How can a small helical protein cover a surface that mixes large oily side chains with positive charges? The target, a DUF6922 domain-containing protein from Chloroflexota, presents tryptophan, tyrosine and methionine alongside several arginines. A binder must bury the former while leaving the latter access to water or polar partners. All structures and binding outcomes here come from computation, not experiment.

Target sequence: MRDEASDAEIPISTCWLFPEYNFDLMTAEEFFPVIVERILNRGSWAEIRWLLNRYERERIAAWVQRHGYRRLDKRALHYWCWMLGIQAVHKPPWEIESQAIQ

Starting minibinder: QLSVSKLSDEEAVDLMQKLQAGDLLAVINFFEEAAAEAEAAGVTEESLKKAAVEEAGYTEEELEDFEGMPKEMLYAMNQMRLLQKKYDDYVAAQ

Here is the predicted structure of the unmutated complex.
């Protein structure tokens, strides 16, 4: 049972996204990679807004460019590449055909 | 039905220019407000899937990848395509 805390470092509504972690011990800075992955894949509007205000856009874009191919659902990857202006994402070398990495 | 289709050309270009300048929240706020209006009007997930094909231009194969997405994200993806199309048409007409 969680107390209502309007100043929670990570929005309480997201706790269901992290069943393998102790949510109370998570920090936004230490858990950036998993937080960005889960919220970009399935976050609500409010959680997405929090994400975009908490981290710099460039940091999120860099994560998507580097890890989004493997970590995001295909449709989420398409949407967030559009939102962030990403033309190409990193793919494993054995899957690169003719795409340029930007 | 989709709120981007209600935008004038100037409004669509302004929103795309904000996105290009890095103001993602302007676009997200617009999509969220539009989704709330659609929900209040009783727009269903089924009608959003029809609009995805008929208005936004998704193929049936692409729609299979929407499985499991929140309804709000399906709405946003429709708006994304329509906004991009309006912008591309404007640019082509210059």
């Amino acid at each position: 049972m969680r107390d209502e805390a309007s100043d929670a470092e990570i929005p309480i509504s997201t706790c269901w996204l992290f069943p393998e972690y102790n949510f109370d011990l998570m920090t936004a800075e230490e858990f950036f990679p998993v937080i960005v992955e889960r919220i970009l894949n399935r976050g609500s509007w409010a959680e997405i807004r929090w994400l975009l205000n908490r981290y710099e856009r460039e940091r999120i874009a860099a994560w998507v460019q580097r890890h989004g191919y493997r970590r995001l659902d295909k449709r989420a990857l398409h949407y967030w590449c559009w939102m962030l202006g990403i033309q190409a994402v990193h793919k494993p070398p054995w899957e690169i055909e003719s795409q340029a990495i930007q | 039905q989709l709120s981007v289709s209600k935008l004038s050309d100037e409004e669509a270009v302004d929103l795309m220019q904000k996105l290009q300048a890095g103001d993602l929240l302007a676009v997200i706020n617009f999509f969220e407000e539009a989704a709330a209006e659609a929900e209040a009007a009783g727009v269903t997930e089924e009608s959003l899937k029809k609009a995805a094909v008929e208005e936004a231009g998704y193929t049936e194969e692409e729609l299979e990848d929407f499985e499991g997405m929140p309804k709000e994200m399906l709405y946003a993806m429709n708006q994304m395509r329509l906004l991009q199309k309006k912008y591309d048409d404007y640019v082509a007409a210059q």

Every substitution is made in the binder. Each mutant is built from and compared with the template, the best design so far.

What follows from combining E11Q, L24D, A35E and K86M?

Prediction: Binding is weaker. In binder helix 2, Leu24 packs against the target's Leu52, Arg57, Met83 and Leu84. Asp24 forms a salt bridge with Arg57 but abandons both leucines, plausibly a poor trade despite a new hydrogen bond from Glu35 to target Trp45. Positions 11 and 86 make no lasting contact.

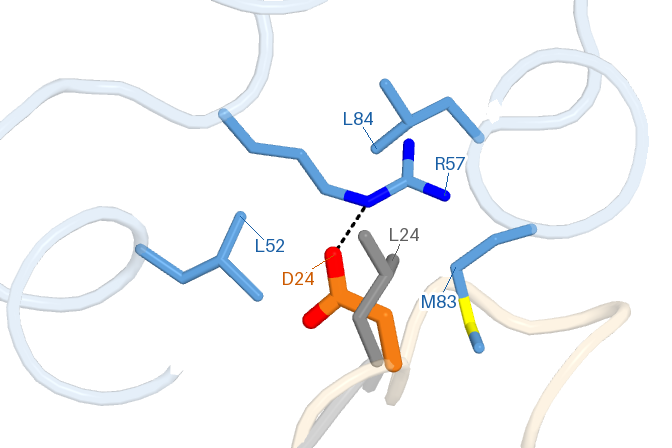
L24D near target Leu52, Arg57, Met83 and Leu84, with the old side chain gray, the new one orange and target residues blue. Each close-up shows one of several predicted models, with close polar atoms joined by dashes; the description keeps to bonds found in a majority of the models.

How does a mutant with I28Y and Q84L fare?

Prediction: It scores far below the template, with no reliable binding pose. Binder Ile28 normally sits against target Trp45, Trp80 and Met83, where tyrosine may be too bulky. Leucine also cannot make the hydrogen bond from Gln84, in helix 5, to target Trp82.

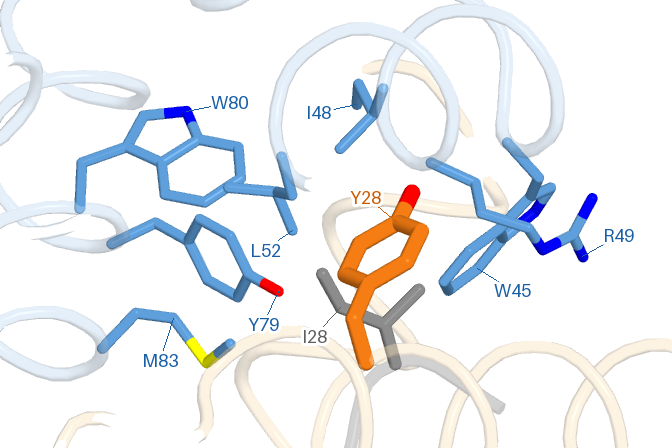
I28Y among target Trp45, Tyr79, Trp80 and Met83.

What do L25F and V27A do together?

Prediction: The modelled interaction gets much weaker. Phe25 keeps target Leu52 but exchanges Arg49 for Asn53. Ala27 still touches target Met83 but loses valine's contact with Trp82, possibly leaving a gap beside that ring.

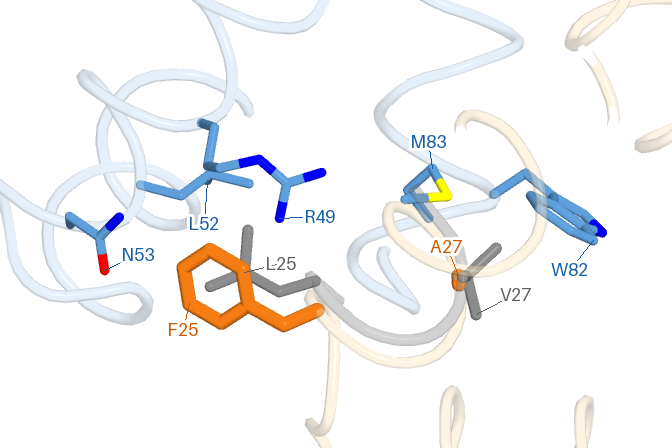
L25F and V27A near target Arg49, Leu52, Asn53, Trp82 and Met83.

What is the effect of L24T with D65S?

Prediction: Affinity is essentially unchanged, and the template stays. Thr24 retains only target Met83, which binder Phe31 now also reaches. In helix 4, Ser65 loses aspartate's faint contact with target Lys74 and Arg75. Full packing at position 24 appears dispensable here.

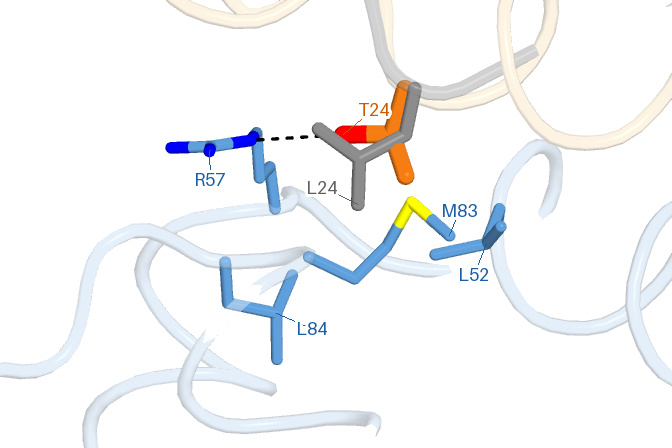
L24T beside target Leu52, Arg57, Met83 and Leu84.

How do G22I, L25R, I28L and D65Y affect the complex?

Prediction: They greatly destabilize it, and the model finds no convincing arrangement. Arg25 would put positive charge near target Arg49, Leu28 reshapes a packed side chain, and Ile22 restricts a glycine-containing loop. Tyr65 adds bulk near target Arg75. Any of these could contribute.

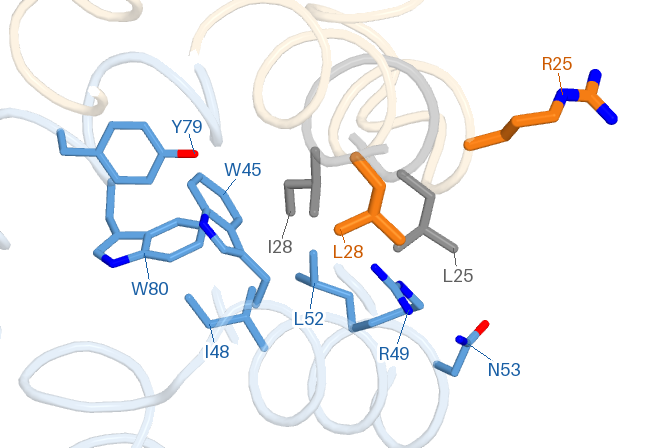
I28L and L25R near target Trp45, Arg49, Leu52 and Trp80.

What happens with V27I and E62D?

Prediction: Affinity falls sharply, and the binder's placement becomes uncertain. Binder Glu62 has no stable target contact, whereas Val27 rests against target Trp82 and Met83. Crowding by isoleucine is therefore plausible, although Asp62 could also disturb its own helix.

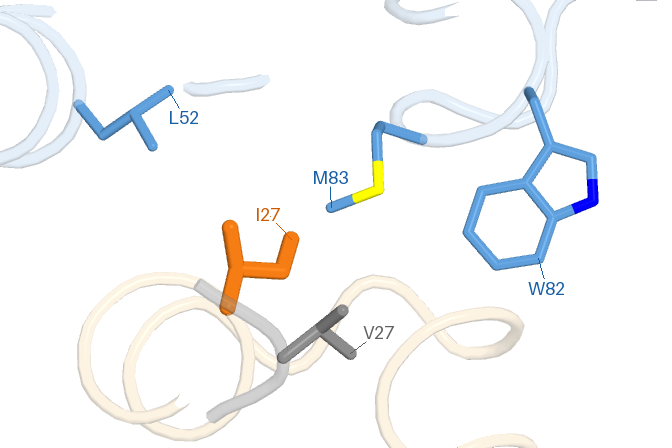
V27I beside target Leu52, Trp82 and Met83.

Where does V27F with N29D rank?

Prediction: This mutant scores far below the template and lacks a trustworthy pose. Aspartate should complement target Arg49, the hydrogen-bond partner of binder Asn29. Suspicion thus falls on the large Phe27, especially as every replacement of Val27 accompanies a steep drop.

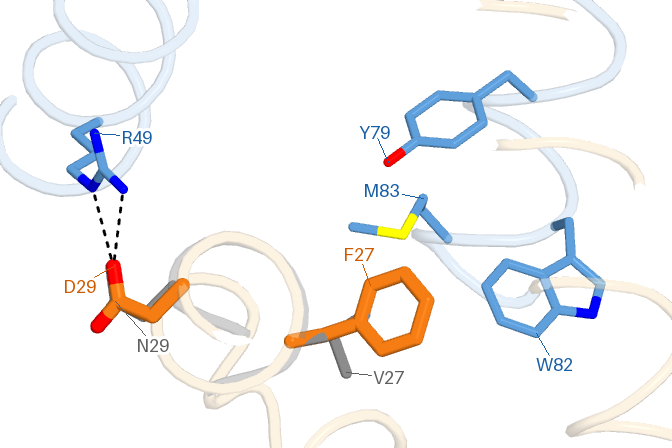
V27F and N29D near target Arg49, Tyr79, Trp82 and Met83.

What comes of A35W and M77Y?

Prediction: Binding is stronger, and this mutant becomes the template. In helix 5, Tyr77 preserves methionine's packing on target Arg75 and Tyr79 and adds a hydrogen bond to the target's Ala76 backbone. Trp35 grazes target Trp45, and binder Gly22 gains a backbone hydrogen bond to target Arg57. Together these may outweigh binder Arg81 now lying near the like-charged target Arg75.

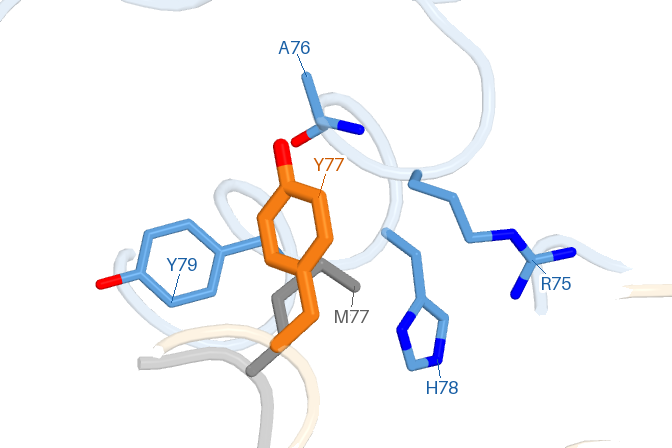
M77Y beside target Arg75, Ala76, His78 and Tyr79.

How does the complex respond to E72K and Y77W?

Prediction: The modelled interaction gets weaker. Lys72 keeps target Trp45 and hydrogen-bonds to the Gly43 backbone. Trp77 moves its hydrogen bond to the target's Arg75 backbone and reaches His78, while binder Gly22 loses its bond. The contacts offer no clear explanation, though lysine may be unwelcome near target Arg42.

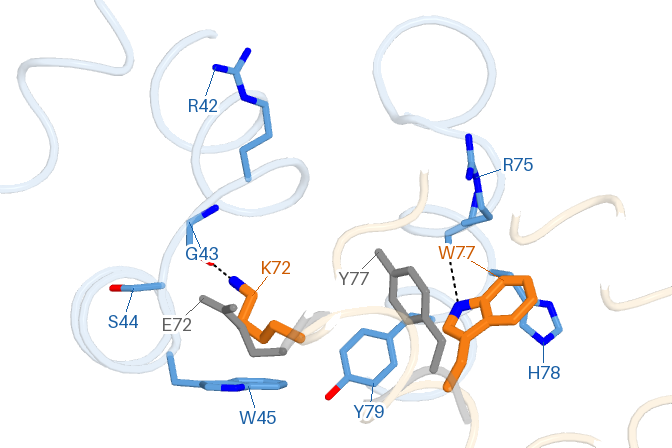
Y77W and E72K near target Arg42, Gly43, Trp45, Arg75 and Tyr79.

What results from L24I and E72H?

Prediction: Affinity rises, and both substitutions are kept. Ile24 trades target Leu84 for Leu52 while holding Arg57 and Met83. His72 packs on target Ser44 and Trp45 and hydrogen-bonds to the Gly43 backbone, as lysine does, but with a compact, usually neutral ring. The nearby binder loop also gains contacts, Met69 with target Asp73 and Pro70 with Arg42.

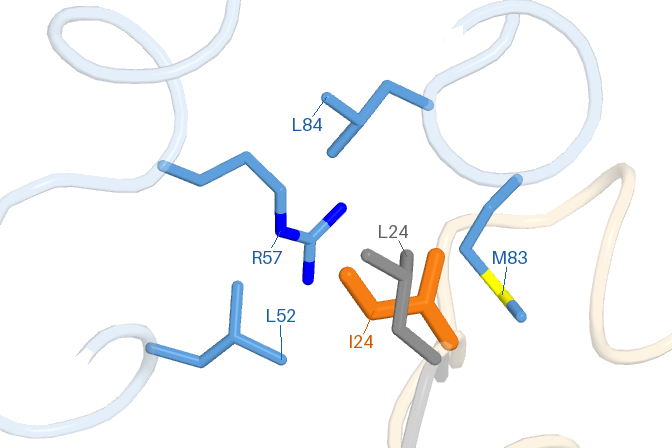
L24I among target Leu52, Arg57, Met83 and Leu84.

What is the outcome of E11Q with M69Q?

Prediction: Binding is about as strong, so the template stands. Gln69 adds a hydrogen bond to target Asp73, while Gln11 stays off the interface. Binder Leu19 and Val27 lose touch with target Trp82, which may cancel the gains.

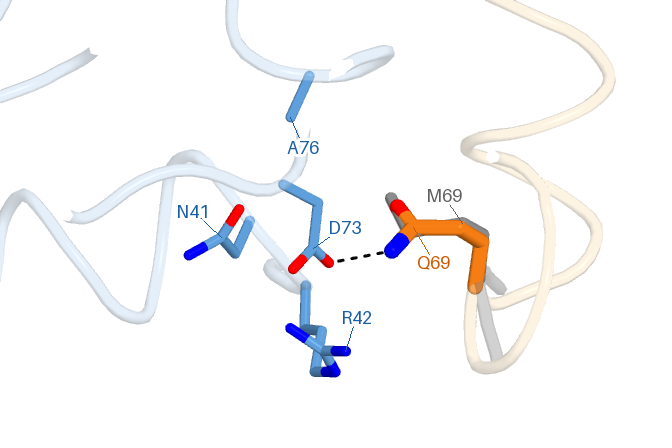
M69Q near target Asn41, Arg42, Asp73 and Ala76.

How do I28V, N29D, M69Q and M73L perform together?

Prediction: They stabilize the complex and all enter the template. Asp29 turns a hydrogen bond with target Arg49 into a salt bridge, a likely benefit. The smaller Val28 keeps target Trp45 but releases Trp80 and Met83. Leu73 shifts from target Tyr79 to Arg42, and Gln69 stays against target Asp73. No substitution can be credited alone.

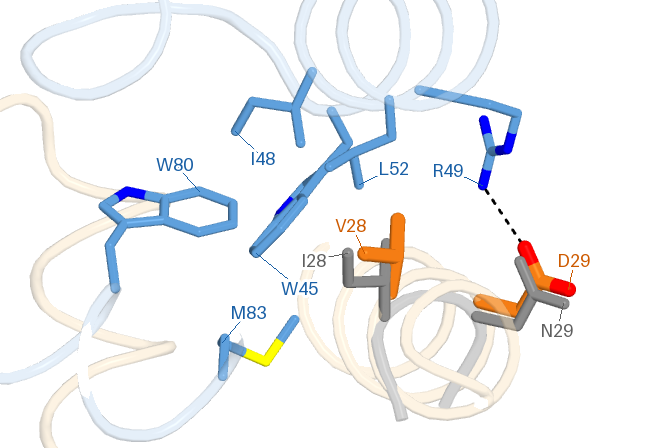
I28V and N29D near target Trp45, Arg49, Trp80 and Met83.

What do E32L and D65S do to affinity?

Prediction: It falls steeply. Binder Glu32 forms a salt bridge with target Arg49, and in this template Asp65 forms one with Arg75. Leu32 still packs on target Trp45 and Ser65 hydrogen-bonds to Arg75, but both charge pairs disappear. Asp65 may matter more now that it is fully engaged.

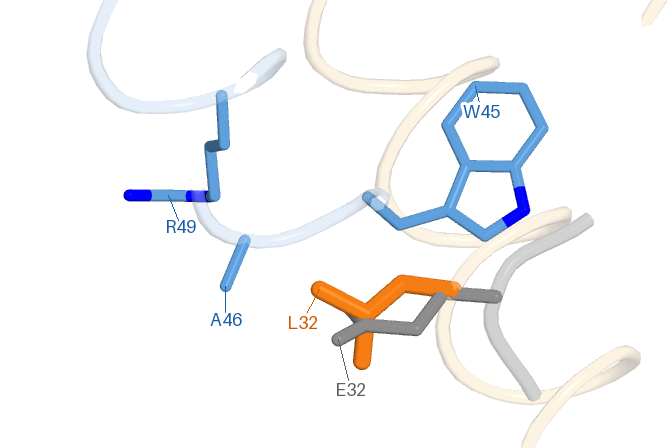
E32L beside target Trp45, Ala46 and Arg49.

How does F66N with A76R compare?

Prediction: It scores below the template. Asn66 still touches target Arg75, though with less surface than phenylalanine offers. Arg76 keeps target Trp45 and Tyr79 and bonds to the Gly43 backbone, but binder His72 loses its packing on Ser44 and Trp45. The long arginine may be displacing its neighbor.

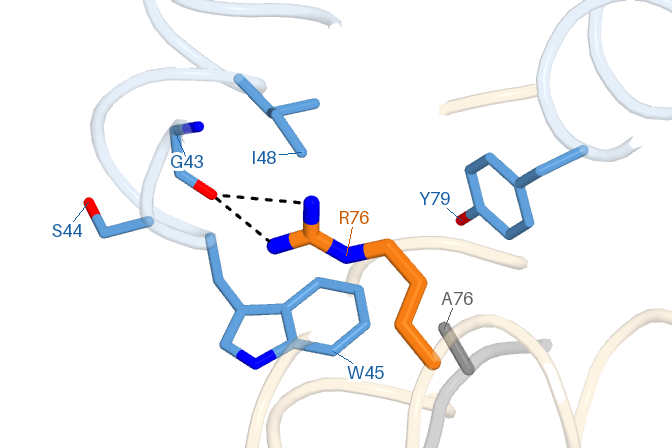
A76R near target Gly43, Ser44, Trp45 and Tyr79.

What follows from F31D and M80F?

Prediction: Binding is far weaker, with no dependable pose. Binder Phe31 and Met80 both cover target Tyr79 and Trp82, and Phe31 also meets Trp45. Burying aspartate among these rings is probably costly, and rigid Phe80 may fit less readily than flexible methionine.

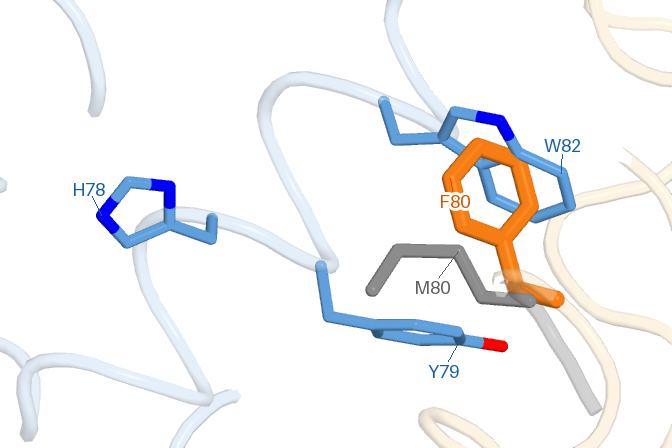
M80F near target His78, Tyr79 and Trp82, with the mutant laid onto the template's pose.

What happens when E32L is paired with Y77N?

Prediction: The mutant scores about level with the template, which is retained. Leu32 gives up target Arg49 but packs on Trp45 and Ala46. Asn77 replaces tyrosine's packing with a hydrogen bond to the target's Arg75 backbone. Losing the Glu32 salt bridge can thus be tolerated, suggesting that the earlier drop involves D65S, alone or in combination.

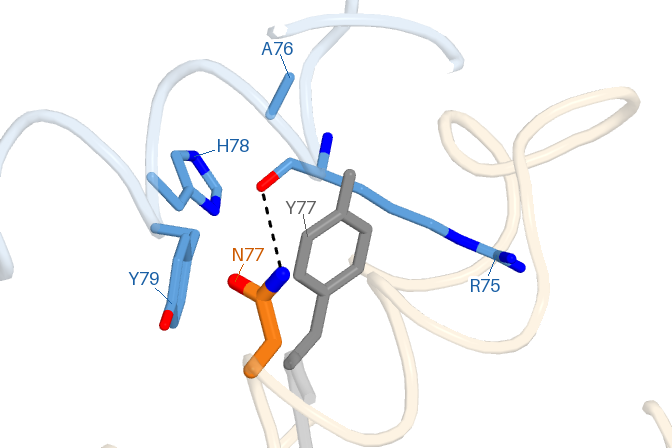
Y77N beside target Arg75, Ala76, His78 and Tyr79.

What is the effect of A76T and M80R?

Prediction: The pair destabilizes the complex. Thr76 still meets target Trp45 and Tyr79, and Arg80 still meets Tyr79 and Trp82. Unchanged partners leave the loss unexplained, though extra bulk and polarity may suit this aromatic patch poorly.

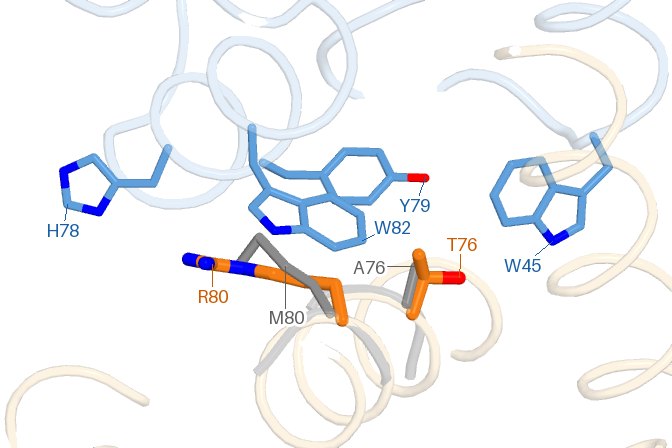
M80R and A76T near target Trp45, His78, Tyr79 and Trp82.

How do E32D and R81M fare?

Prediction: The modelled interaction gets weaker. Asp32 preserves the packing on target Trp45 and the salt bridge with Arg49. Met81 removes a positive charge near target Arg75 and touches Trp82. These contacts look favorable and do not account for the decline.

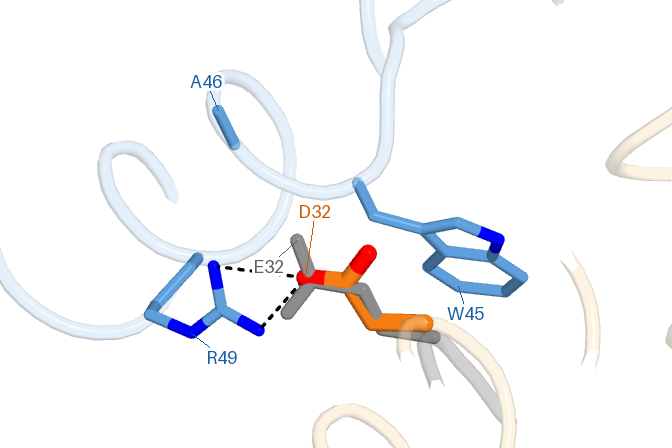
E32D beside target Trp45, Ala46 and Arg49.

The best design carries L24I, I28V, N29D, A35W, M69Q, E72H, M73L and M77Y. Its predicted binding is far stronger than the starting design's, and its interface is modelled with confidence.

Final sequence: QLSVSKLSDEEAVDLMQKLQAGDILAVVDFFEEAWAEAEAAGVTEESLKKAAVEEAGYTEEELEDFEGQPKHLLYAYNQMRLLQKKYDDYVAAQ

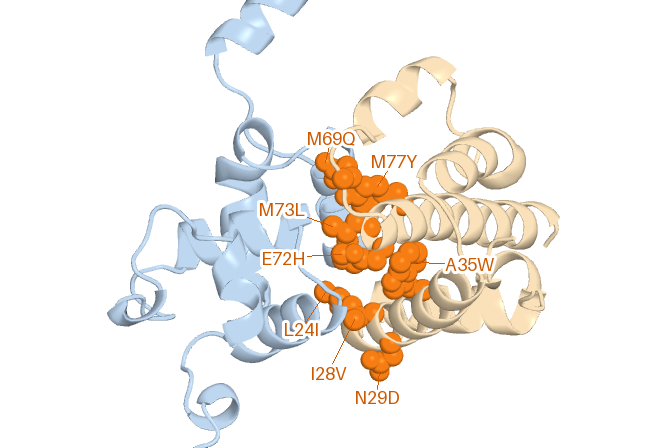
The final complex, with the target pale blue, the binder pale orange and side chains that differ from the start as orange spheres.

The predictions favor a closely fitted nonpolar center over target Trp45, Tyr79, Trp82 and Met83. Binder helices 2 and 5 supply most of it through Val27, Val28, Phe31, Ala76 and Met80, with Met16, Leu19 and Leu83 also covering Trp82 and Gln84 hydrogen-bonding to it. Nonpolar side chains at binder positions 24 and 25 extend this cover toward target Leu52 and Leu84.

At the rim, they favor acidic binder residues facing target arginines: Asp29 for Arg49 and Asp65 for Arg75, with Glu32 more replaceable. Rings that can also hydrogen-bond suit binder positions 72 and 77, where histidine reaches target Gly43 and tyrosine lies along Arg75 and Tyr79, although asparagine at 77 is tolerated in one mutant.

The changes to avoid, judging from mutants that each carry several substitutions, are resizing binder Val27, enlarging positions 28 or 76, and putting charge at 24, 31 or 80.